Student: An arginine on one of this target's loops is held between both variable domains of the starting antibody. What surrounds it? The target is an ArsR family transcriptional regulator from Mesorhizobium, possibly just one domain of it.

Target sequence: MNLSQLSSDLDKAFASLADPTRRAILERLTHEGEVAVGELAERFPTSLTAVIKHIDVLCDAGLVRRTRRGRNVCCSLVPAPMAEAKAWLERNLAFWNSSFDRLGEIVDGDKE

Starting Fv: VH: EVQLQQSGPELEKPGASVKISCKASGYTFDDYYMNWVKQSNGKSLEWIGNIDPENGETSYNQKFKGRATLTVDKSSSTAYMQLKSLTSEDSAVYYCARDGEVSLAFEYWGQGTTLTVSS VL: DIQMTQSPASLSASVGETVTITCRASKNIDKYLAWYQQKQGKSPQLLVYNANKLQEGVPSRFSGSGSGTQFSLKINSLQPEDFGSYYCQHDSDEPFTFGGGTKLEIK

Folding the sequences together gives this model.
Amino acid sequence: MNLSQLSSDLDKAFASLADPTRRAILERLTHEGEVAVGELAERFPTSLTAVIKHIDVLCDAGLVRRTRRGRNVCCSLVPAPMAEAKAWLERNLAFWNSSFDRLGEIVDGDKE
Amino acid sequence: EVQLQQSGPELEKPGASVKISCKASGYTFDDYYMNWVKQSNGKSLEWIGNIDPENGETSYNQKFKGRATLTVDKSSSTAYMQLKSLTSEDSAVYYCARDGEVSLAFEYWGQGTTLTVSS
Amino acid sequence: DIQMTQSPASLSASVGETVTITCRASKNIDKYLAWYQQKQGKSPQLLVYNANKLQEGVPSRFSGSGSGTQFSLKINSLQPEDFGSYYCQHDSDEPFTFGGGTKLEIK
């Protein structure tokens, strides 16, 4: 996987998260594991078709996987792409926390 | 947009074999069953069978078992139906059809492929 | 195999009329019944799934009802574009068999 591909995958992950319905879908899958698409659609004020389009975006981003369970298509989380987005955020948070700690040392009169 | 594009008309002799293709686009090919349907005389509809593209598992109507073979090529998002030992009774229009998210009903259909079997 | 008996085989009606097509299953299929419309020279199109759920894009003048072994498709206020053939199909157990069809003609 080259650098361009890694950047594209991370872009898809963050873009898919920039919607409150898609985040709510992910949260439900986090808590419930595998959920039927029809059942998910009943939880939202939008149409079945609209929920399916949200799931398509999440699947294209690699965050969600579909599985056929008899007459229902179900979806569940795929952990790896979310872990990459989390890791990126954590690296940047660590930078800011370290910078605030150094700023705290400068302001603290004891080091004077 | 979901589309199922089937291969063109076929003309065959009795005893021959035919292979009809159905190229899918606009959705994730692996996530839905692909069904095949025969329509005789522009009226009678018969389910031939289906295939799960994820793992290649098939189910057949007993009427067609042993003569029909369903396969997929995941890399090209294409389903195939092969029909062997053709007779004039196999002259019909053949459809591929994808099922749905919340039912096994056929939400999307290909345009149909006309097969003519004559000596 | 579950046999689907569809009636009538043909039906003539005028624009604006309300018509009902019926479908009987030889065994209990719960709600697992679909209705399709096929216009001449075209592929079938899904109208109703799970007995009474309207497919997206299908006009609300179409409605499905029934469960178990008896099912109906009702078309209120027929429009010129509604003429064609209609088929029921169960998806309870394989094989997924179709009814014999109903040809709806303008009177």

Tutor: That is target Arg71, numbering sequentially along each chain, including VH and VL. Nearby strands carry Arg66, Arg68 and Val73, and helices add the hydrophobic Val37, Leu48 and Ile52. All structures here, and all judgments of whether a change helps, harms or preserves binding, are computed rather than measured.

Student: The first trial is VH Asp31Tyr in CDR-H1, where the aspartate rests against target Arg66. What happens?

Tutor: Predicted affinity increases, and the change is kept. Tyrosine also lies against Arg66. The aspartate had no salt bridge to lose, and a ring probably offers the arginine a broader surface.

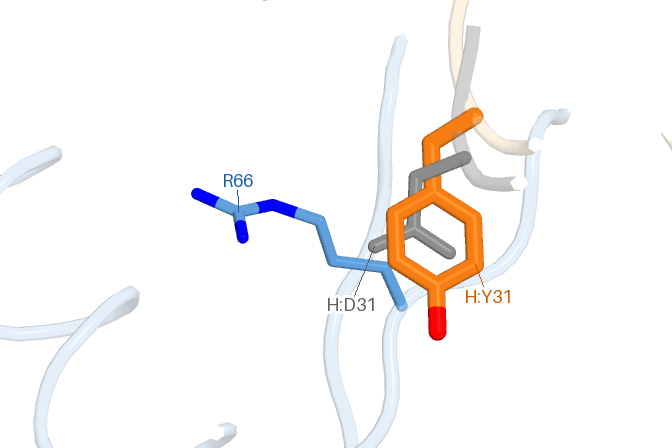
VH Asp31Tyr beside target Arg66, with the old side chain gray, the new one orange and the target blue. These views use one predicted model apiece and draw its polar contacts as dashes; only those that persist from model to model count as bonds in the text.

Student: What about VH Tyr32Met, VH Asp99Ser and VL Tyr32Phe together? The VH tyrosine touches target Val73, the aspartate forms a salt bridge with Arg68, and the VL tyrosine touches Arg71.

Tutor: The combination is predicted to destabilize the complex, so the running best stands. VL Phe32 still meets Arg71, but VH Met32 only grazes Arg68, VH Ser99 has no lasting contact, and VH Ser103 loses its backbone hydrogen bond to Arg71. The missing salt bridge is a likely cause, though this trial cannot separate the changes.

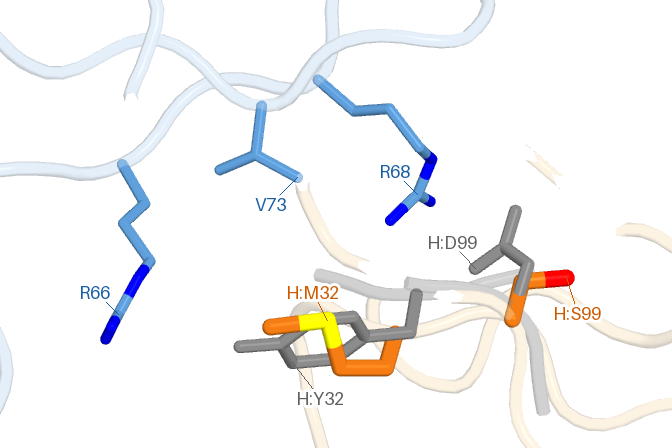
VH Tyr32Met and Asp99Ser with target Arg66, Arg68 and Val73.

Student: VL Gln55Ala shortens a CDR-L2 residue that has no stable contact with the target. How does it fare?

Tutor: Predicted affinity is essentially unchanged, and glutamine stays. Alanine makes no contact either, so the position seems to contribute little.

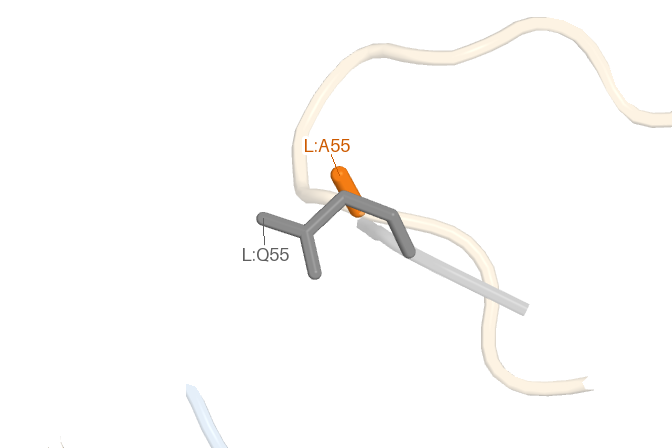
VL Gln55Ala, with no target residue near enough to draw.

Student: In CDR-H3, VH Gly100 hydrogen-bonds to target Arg68 through its backbone. What does Gly100Tyr do?

Tutor: Predicted affinity decreases, and the change is dropped. The backbone bond survives, so the contacts don't explain the loss. Perhaps the loop accommodates a large ring poorly.

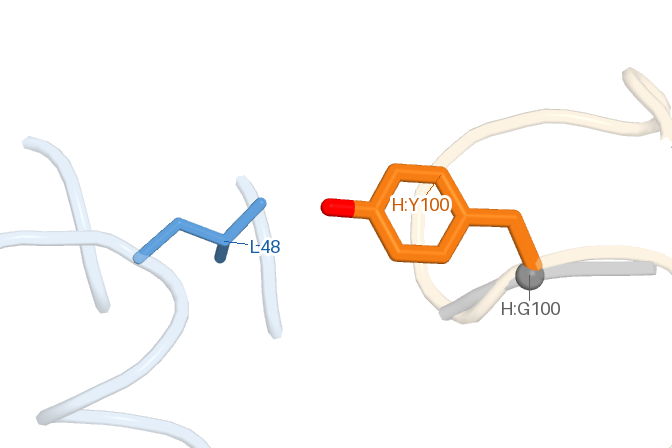
VH Gly100Tyr with target Leu48.

Student: And VH Asp52Leu, in CDR-H2? The aspartate has no regular partner on the target.

Tutor: This is predicted to stabilize the complex and joins the running best. Leucine settles against target Arg68, while VH Tyr31 gains contact with Thr67 and a backbone hydrogen bond to Arg68. Arginine has a hydrocarbon stem beneath its charged tip, which may be why leucine suits it.

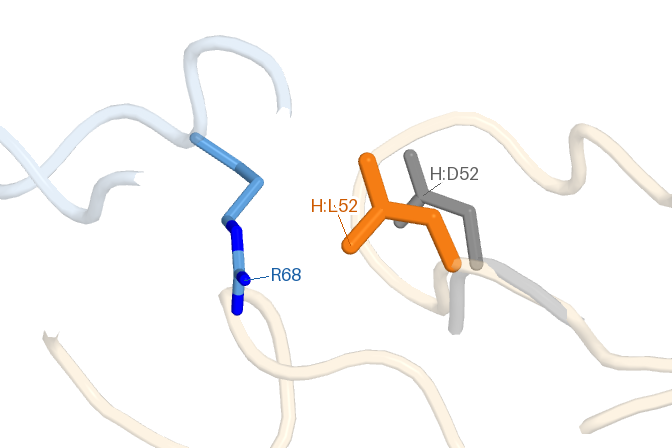
VH Asp52Leu with target Arg68.

Student: VL Tyr49Trp replaces a framework residue that doesn't consistently reach the target. What follows?

Tutor: Predicted affinity holds about level, so tyrosine remains. The larger ring finds no steady contact in this design either.

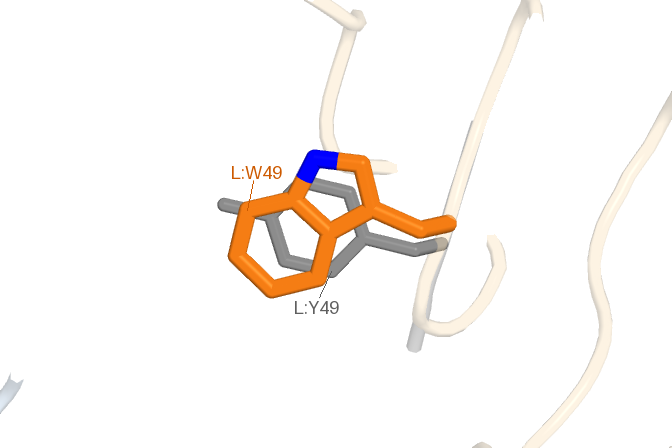
VL Tyr49Trp, with no target residue within drawing range.

Student: The next trial combines VH Gly100Thr, VH Glu101Asp and VL Tyr49Trp. The glycine has its backbone bond to target Arg68, and the tyrosine has no partner. The glutamate touches target Val37, Ile52 and Val73, forms a salt bridge with Arg66, and bonds backbone to backbone with Val73.

Tutor: Predicted affinity increases, and all three are carried forward. VH Thr100 and Asp101 preserve those interactions, and VL Trp49 now reaches target Leu48. Since tryptophan alone made no difference, the CDR-H3 changes may help it reach, or may improve the fit themselves. No single change can take the credit.

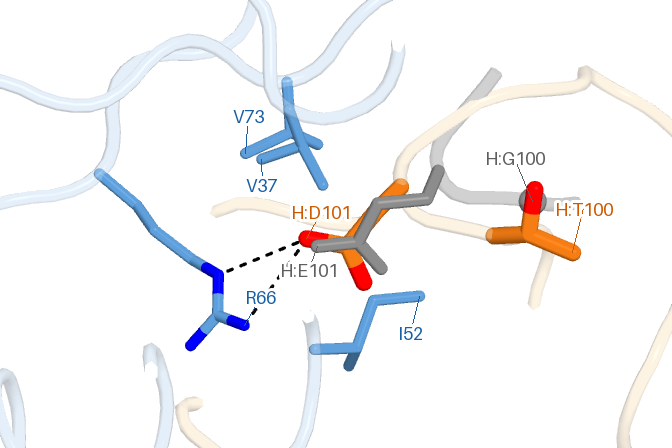
VH Glu101Asp and Gly100Thr with target Val37, Ile52, Arg66 and Val73.

Student: VH Asn55Asp adds a negative charge in CDR-H2, where the asparagine lacks a lasting contact. What is the result?

Tutor: There is no appreciable shift in predicted affinity, and it isn't kept. The aspartate also goes unpaired, suggesting that extra negative charge does little without an arginine in reach.

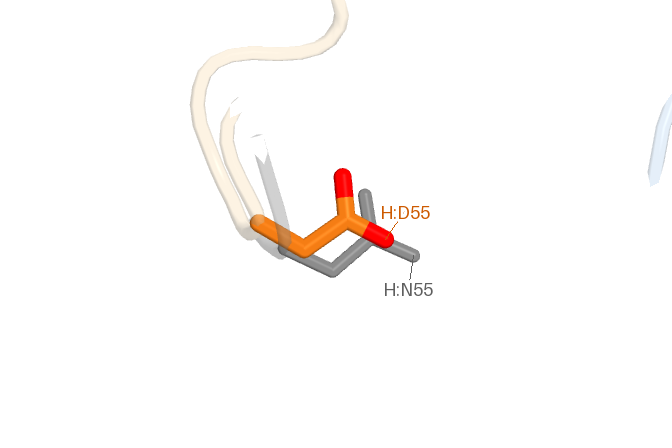
VH Asn55Asp, with no target residue close enough to show.

Student: What about VL Ser92Arg in CDR-L3? The serine's backbone hydrogen-bonds to target Arg71.

Tutor: The complex is predicted to be about as stable as before, so serine stays. Arginine makes the same backbone bond, which probably explains the tolerance.

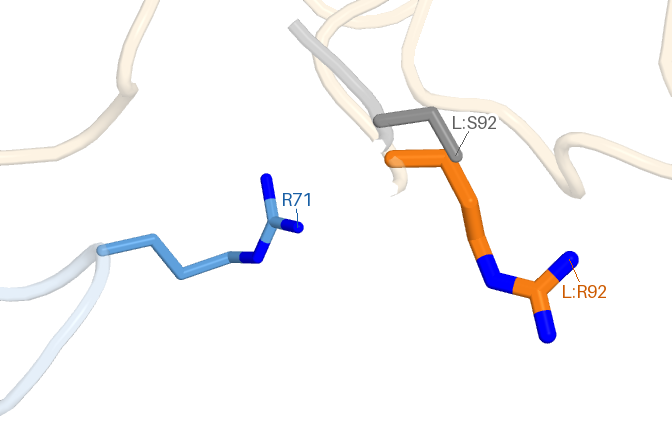
VL Ser92Arg with target Arg71.

Student: VH Asp101 sits against target Val37, Ile52 and Val73 while pairing with Arg66. How does Asp101Leu compare?

Tutor: It lowers predicted affinity and is set aside. Leucine keeps the hydrophobic contacts and the backbone bond to Val73, but cannot form the salt bridge. Glutamate and aspartate both could, so the charge appears to matter despite the greasy neighbors.

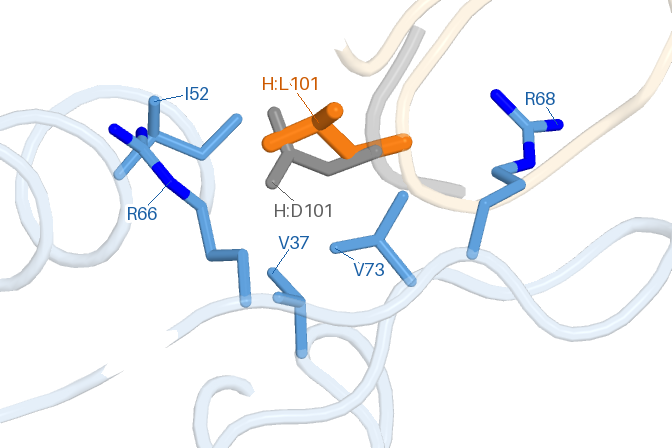
VH Asp101Leu with target Val37, Ile52, Arg66, Arg68 and Val73.

Student: VH Tyr33Glu puts an acid in CDR-H1 where a ring leans on target Arg68. What does that do?

Tutor: It is predicted to destabilize the complex, and tyrosine is retained. Glutamate makes no dependable contact, so it seems to give up the packing without gaining a salt bridge.

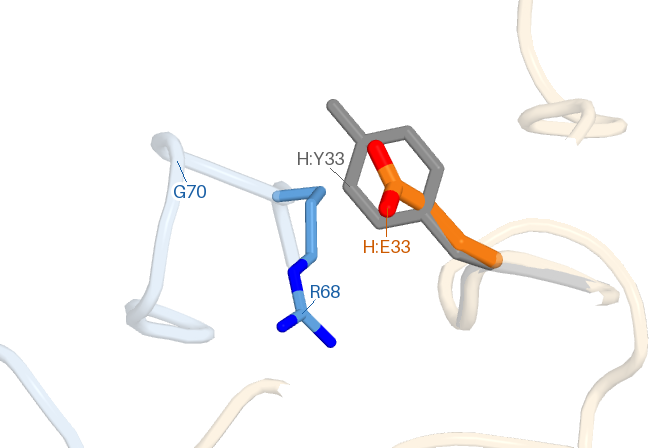
VH Tyr33Glu with target Arg68 and Gly70.

Student: And VL Ser92Pro, at the serine whose backbone bonds to target Arg71?

Tutor: Predicted affinity decreases, leaving the running best as it is. Proline only brushes Arg71, and the hydrogen bond disappears. Its ring restricts the backbone, plausibly preventing a shape that serine and arginine both allow.

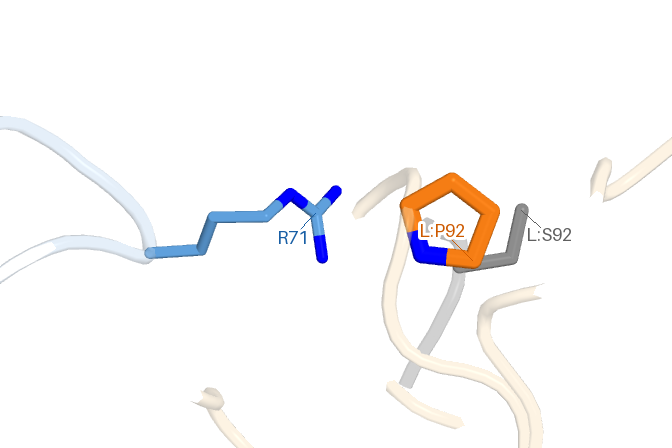
VL Ser92Pro with target Arg71.

Student: VH Asp99Gln puts an amide in place of the CDR-H3 acid paired with target Arg68. How does it turn out?

Tutor: Predicted affinity decreases sharply, and aspartate stays. The complex can't be modelled with confidence, so the new contacts are unknown. Losing the charge is a reasonable explanation, consistent with the trial that included serine here.

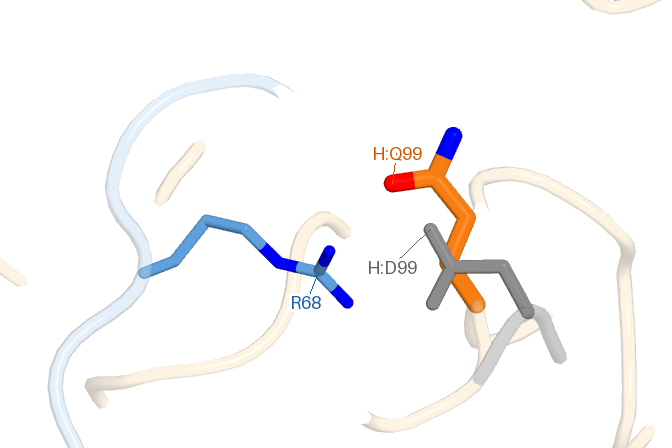
VH Asp99Gln with target Arg68.

Student: VH Tyr31 now lies against target Arg66 and Thr67. What happens with Tyr31Arg?

Tutor: The complex is predicted to be destabilized, so the change is discarded. The new arginine touches Arg66 and hydrogen-bonds to its backbone, but the Thr67 contact goes, as does the bond between VH Ser103 and target Arg71. A positive charge may sit poorly among the target's arginines.

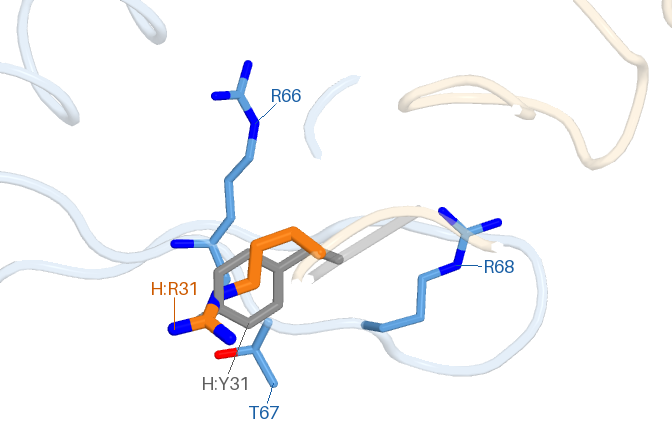
VH Tyr31Arg with target Arg66, Thr67 and Arg68.

Student: What about VH Tyr32Trp, Thr100Arg and Leu104Tyr together? In the running best, the tyrosine hydrogen-bonds to target Arg66, the threonine's backbone bonds to Arg68, and the leucine touches Arg71.

Tutor: There is a large decrease in predicted affinity, and none is kept. VH Trp32 meets target Val73, VH Arg100 keeps the backbone bond, and VH Tyr104 touches Gly70 and Arg71, bonding to the latter's backbone. New hydrogen bonds also link VH Thr28, Asp101 and Val102 to target Arg66, Val73 and Arg71, respectively. Yet VH Asp101 loses its Arg66 salt bridge and its contacts with Val37 and Ile52. The combined bulk probably displaces it, at a cost the new bonds cannot repay.

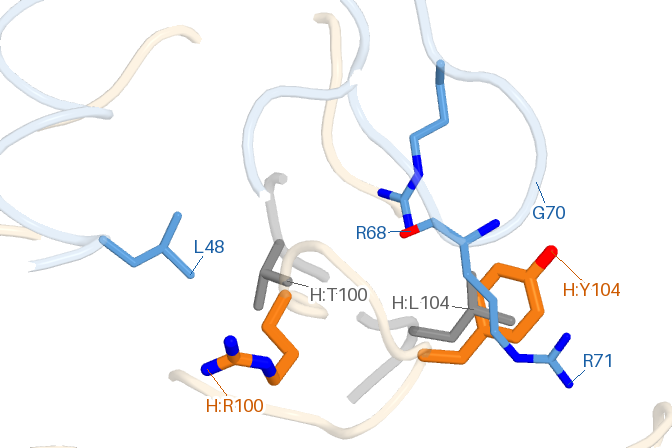
VH Leu104Tyr and Thr100Arg with target Leu48, Arg68, Gly70 and Arg71.

Student: Which design is best overall?

Tutor: The one carrying VH Asp31Tyr, Asp52Leu, Gly100Thr and Glu101Asp, plus VL Tyr49Trp. Its predicted affinity is far above that of the starting design, and its interface is confidently modelled.

Final Fv: VH: EVQLQQSGPELEKPGASVKISCKASGYTFDYYYMNWVKQSNGKSLEWIGNILPENGETSYNQKFKGRATLTVDKSSSTAYMQLKSLTSEDSAVYYCARDTDVSLAFEYWGQGTTLTVSS VL: DIQMTQSPASLSASVGETVTITCRASKNIDKYLAWYQQKQGKSPQLLVWNANKLQEGVPSRFSGSGSGTQFSLKINSLQPEDFGSYYCQHDSDEPFTFGGGTKLEIK

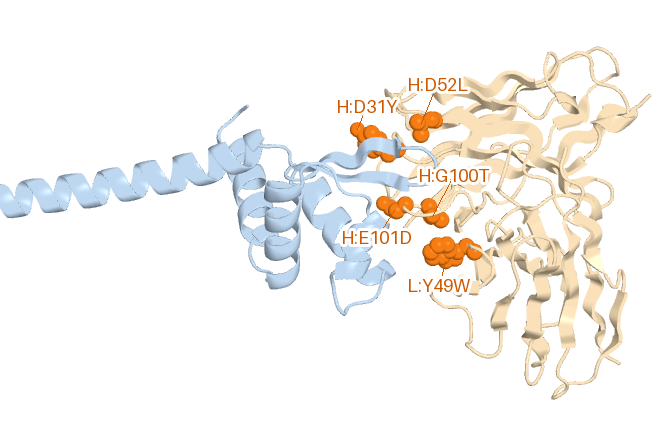
The final complex, with the target pale blue, the binder pale orange and side chains that differ from the start as orange spheres.

Student: So what does this target want from a binder?

Tutor: The predictions favor precisely placed acids, with VH Asp99 facing target Arg68 and VH Asp101 facing Arg66 beside the hydrophobic patch. VL Asp91 likewise pairs with Arg71, though no trial tests it. Around the arginines, they favor aromatic or hydrophobic side chains, namely VH Tyr31, Tyr33 and Leu52. VH Val102 and VL Trp49 cover target Leu48, while backbone bonds from VH Thr100, Asp101 and Ser103 and VL Ser92 hold the target's strands and loop.

They disfavor neutralizing VH 99 or 101, trading the rings for arginine at VH 31 or glutamate at VH 33, and placing proline at VL 92. Large side chains at VH 100 also fare poorly, as does added bulk that gains hydrogen bonds at the expense of the salt bridge to Arg66.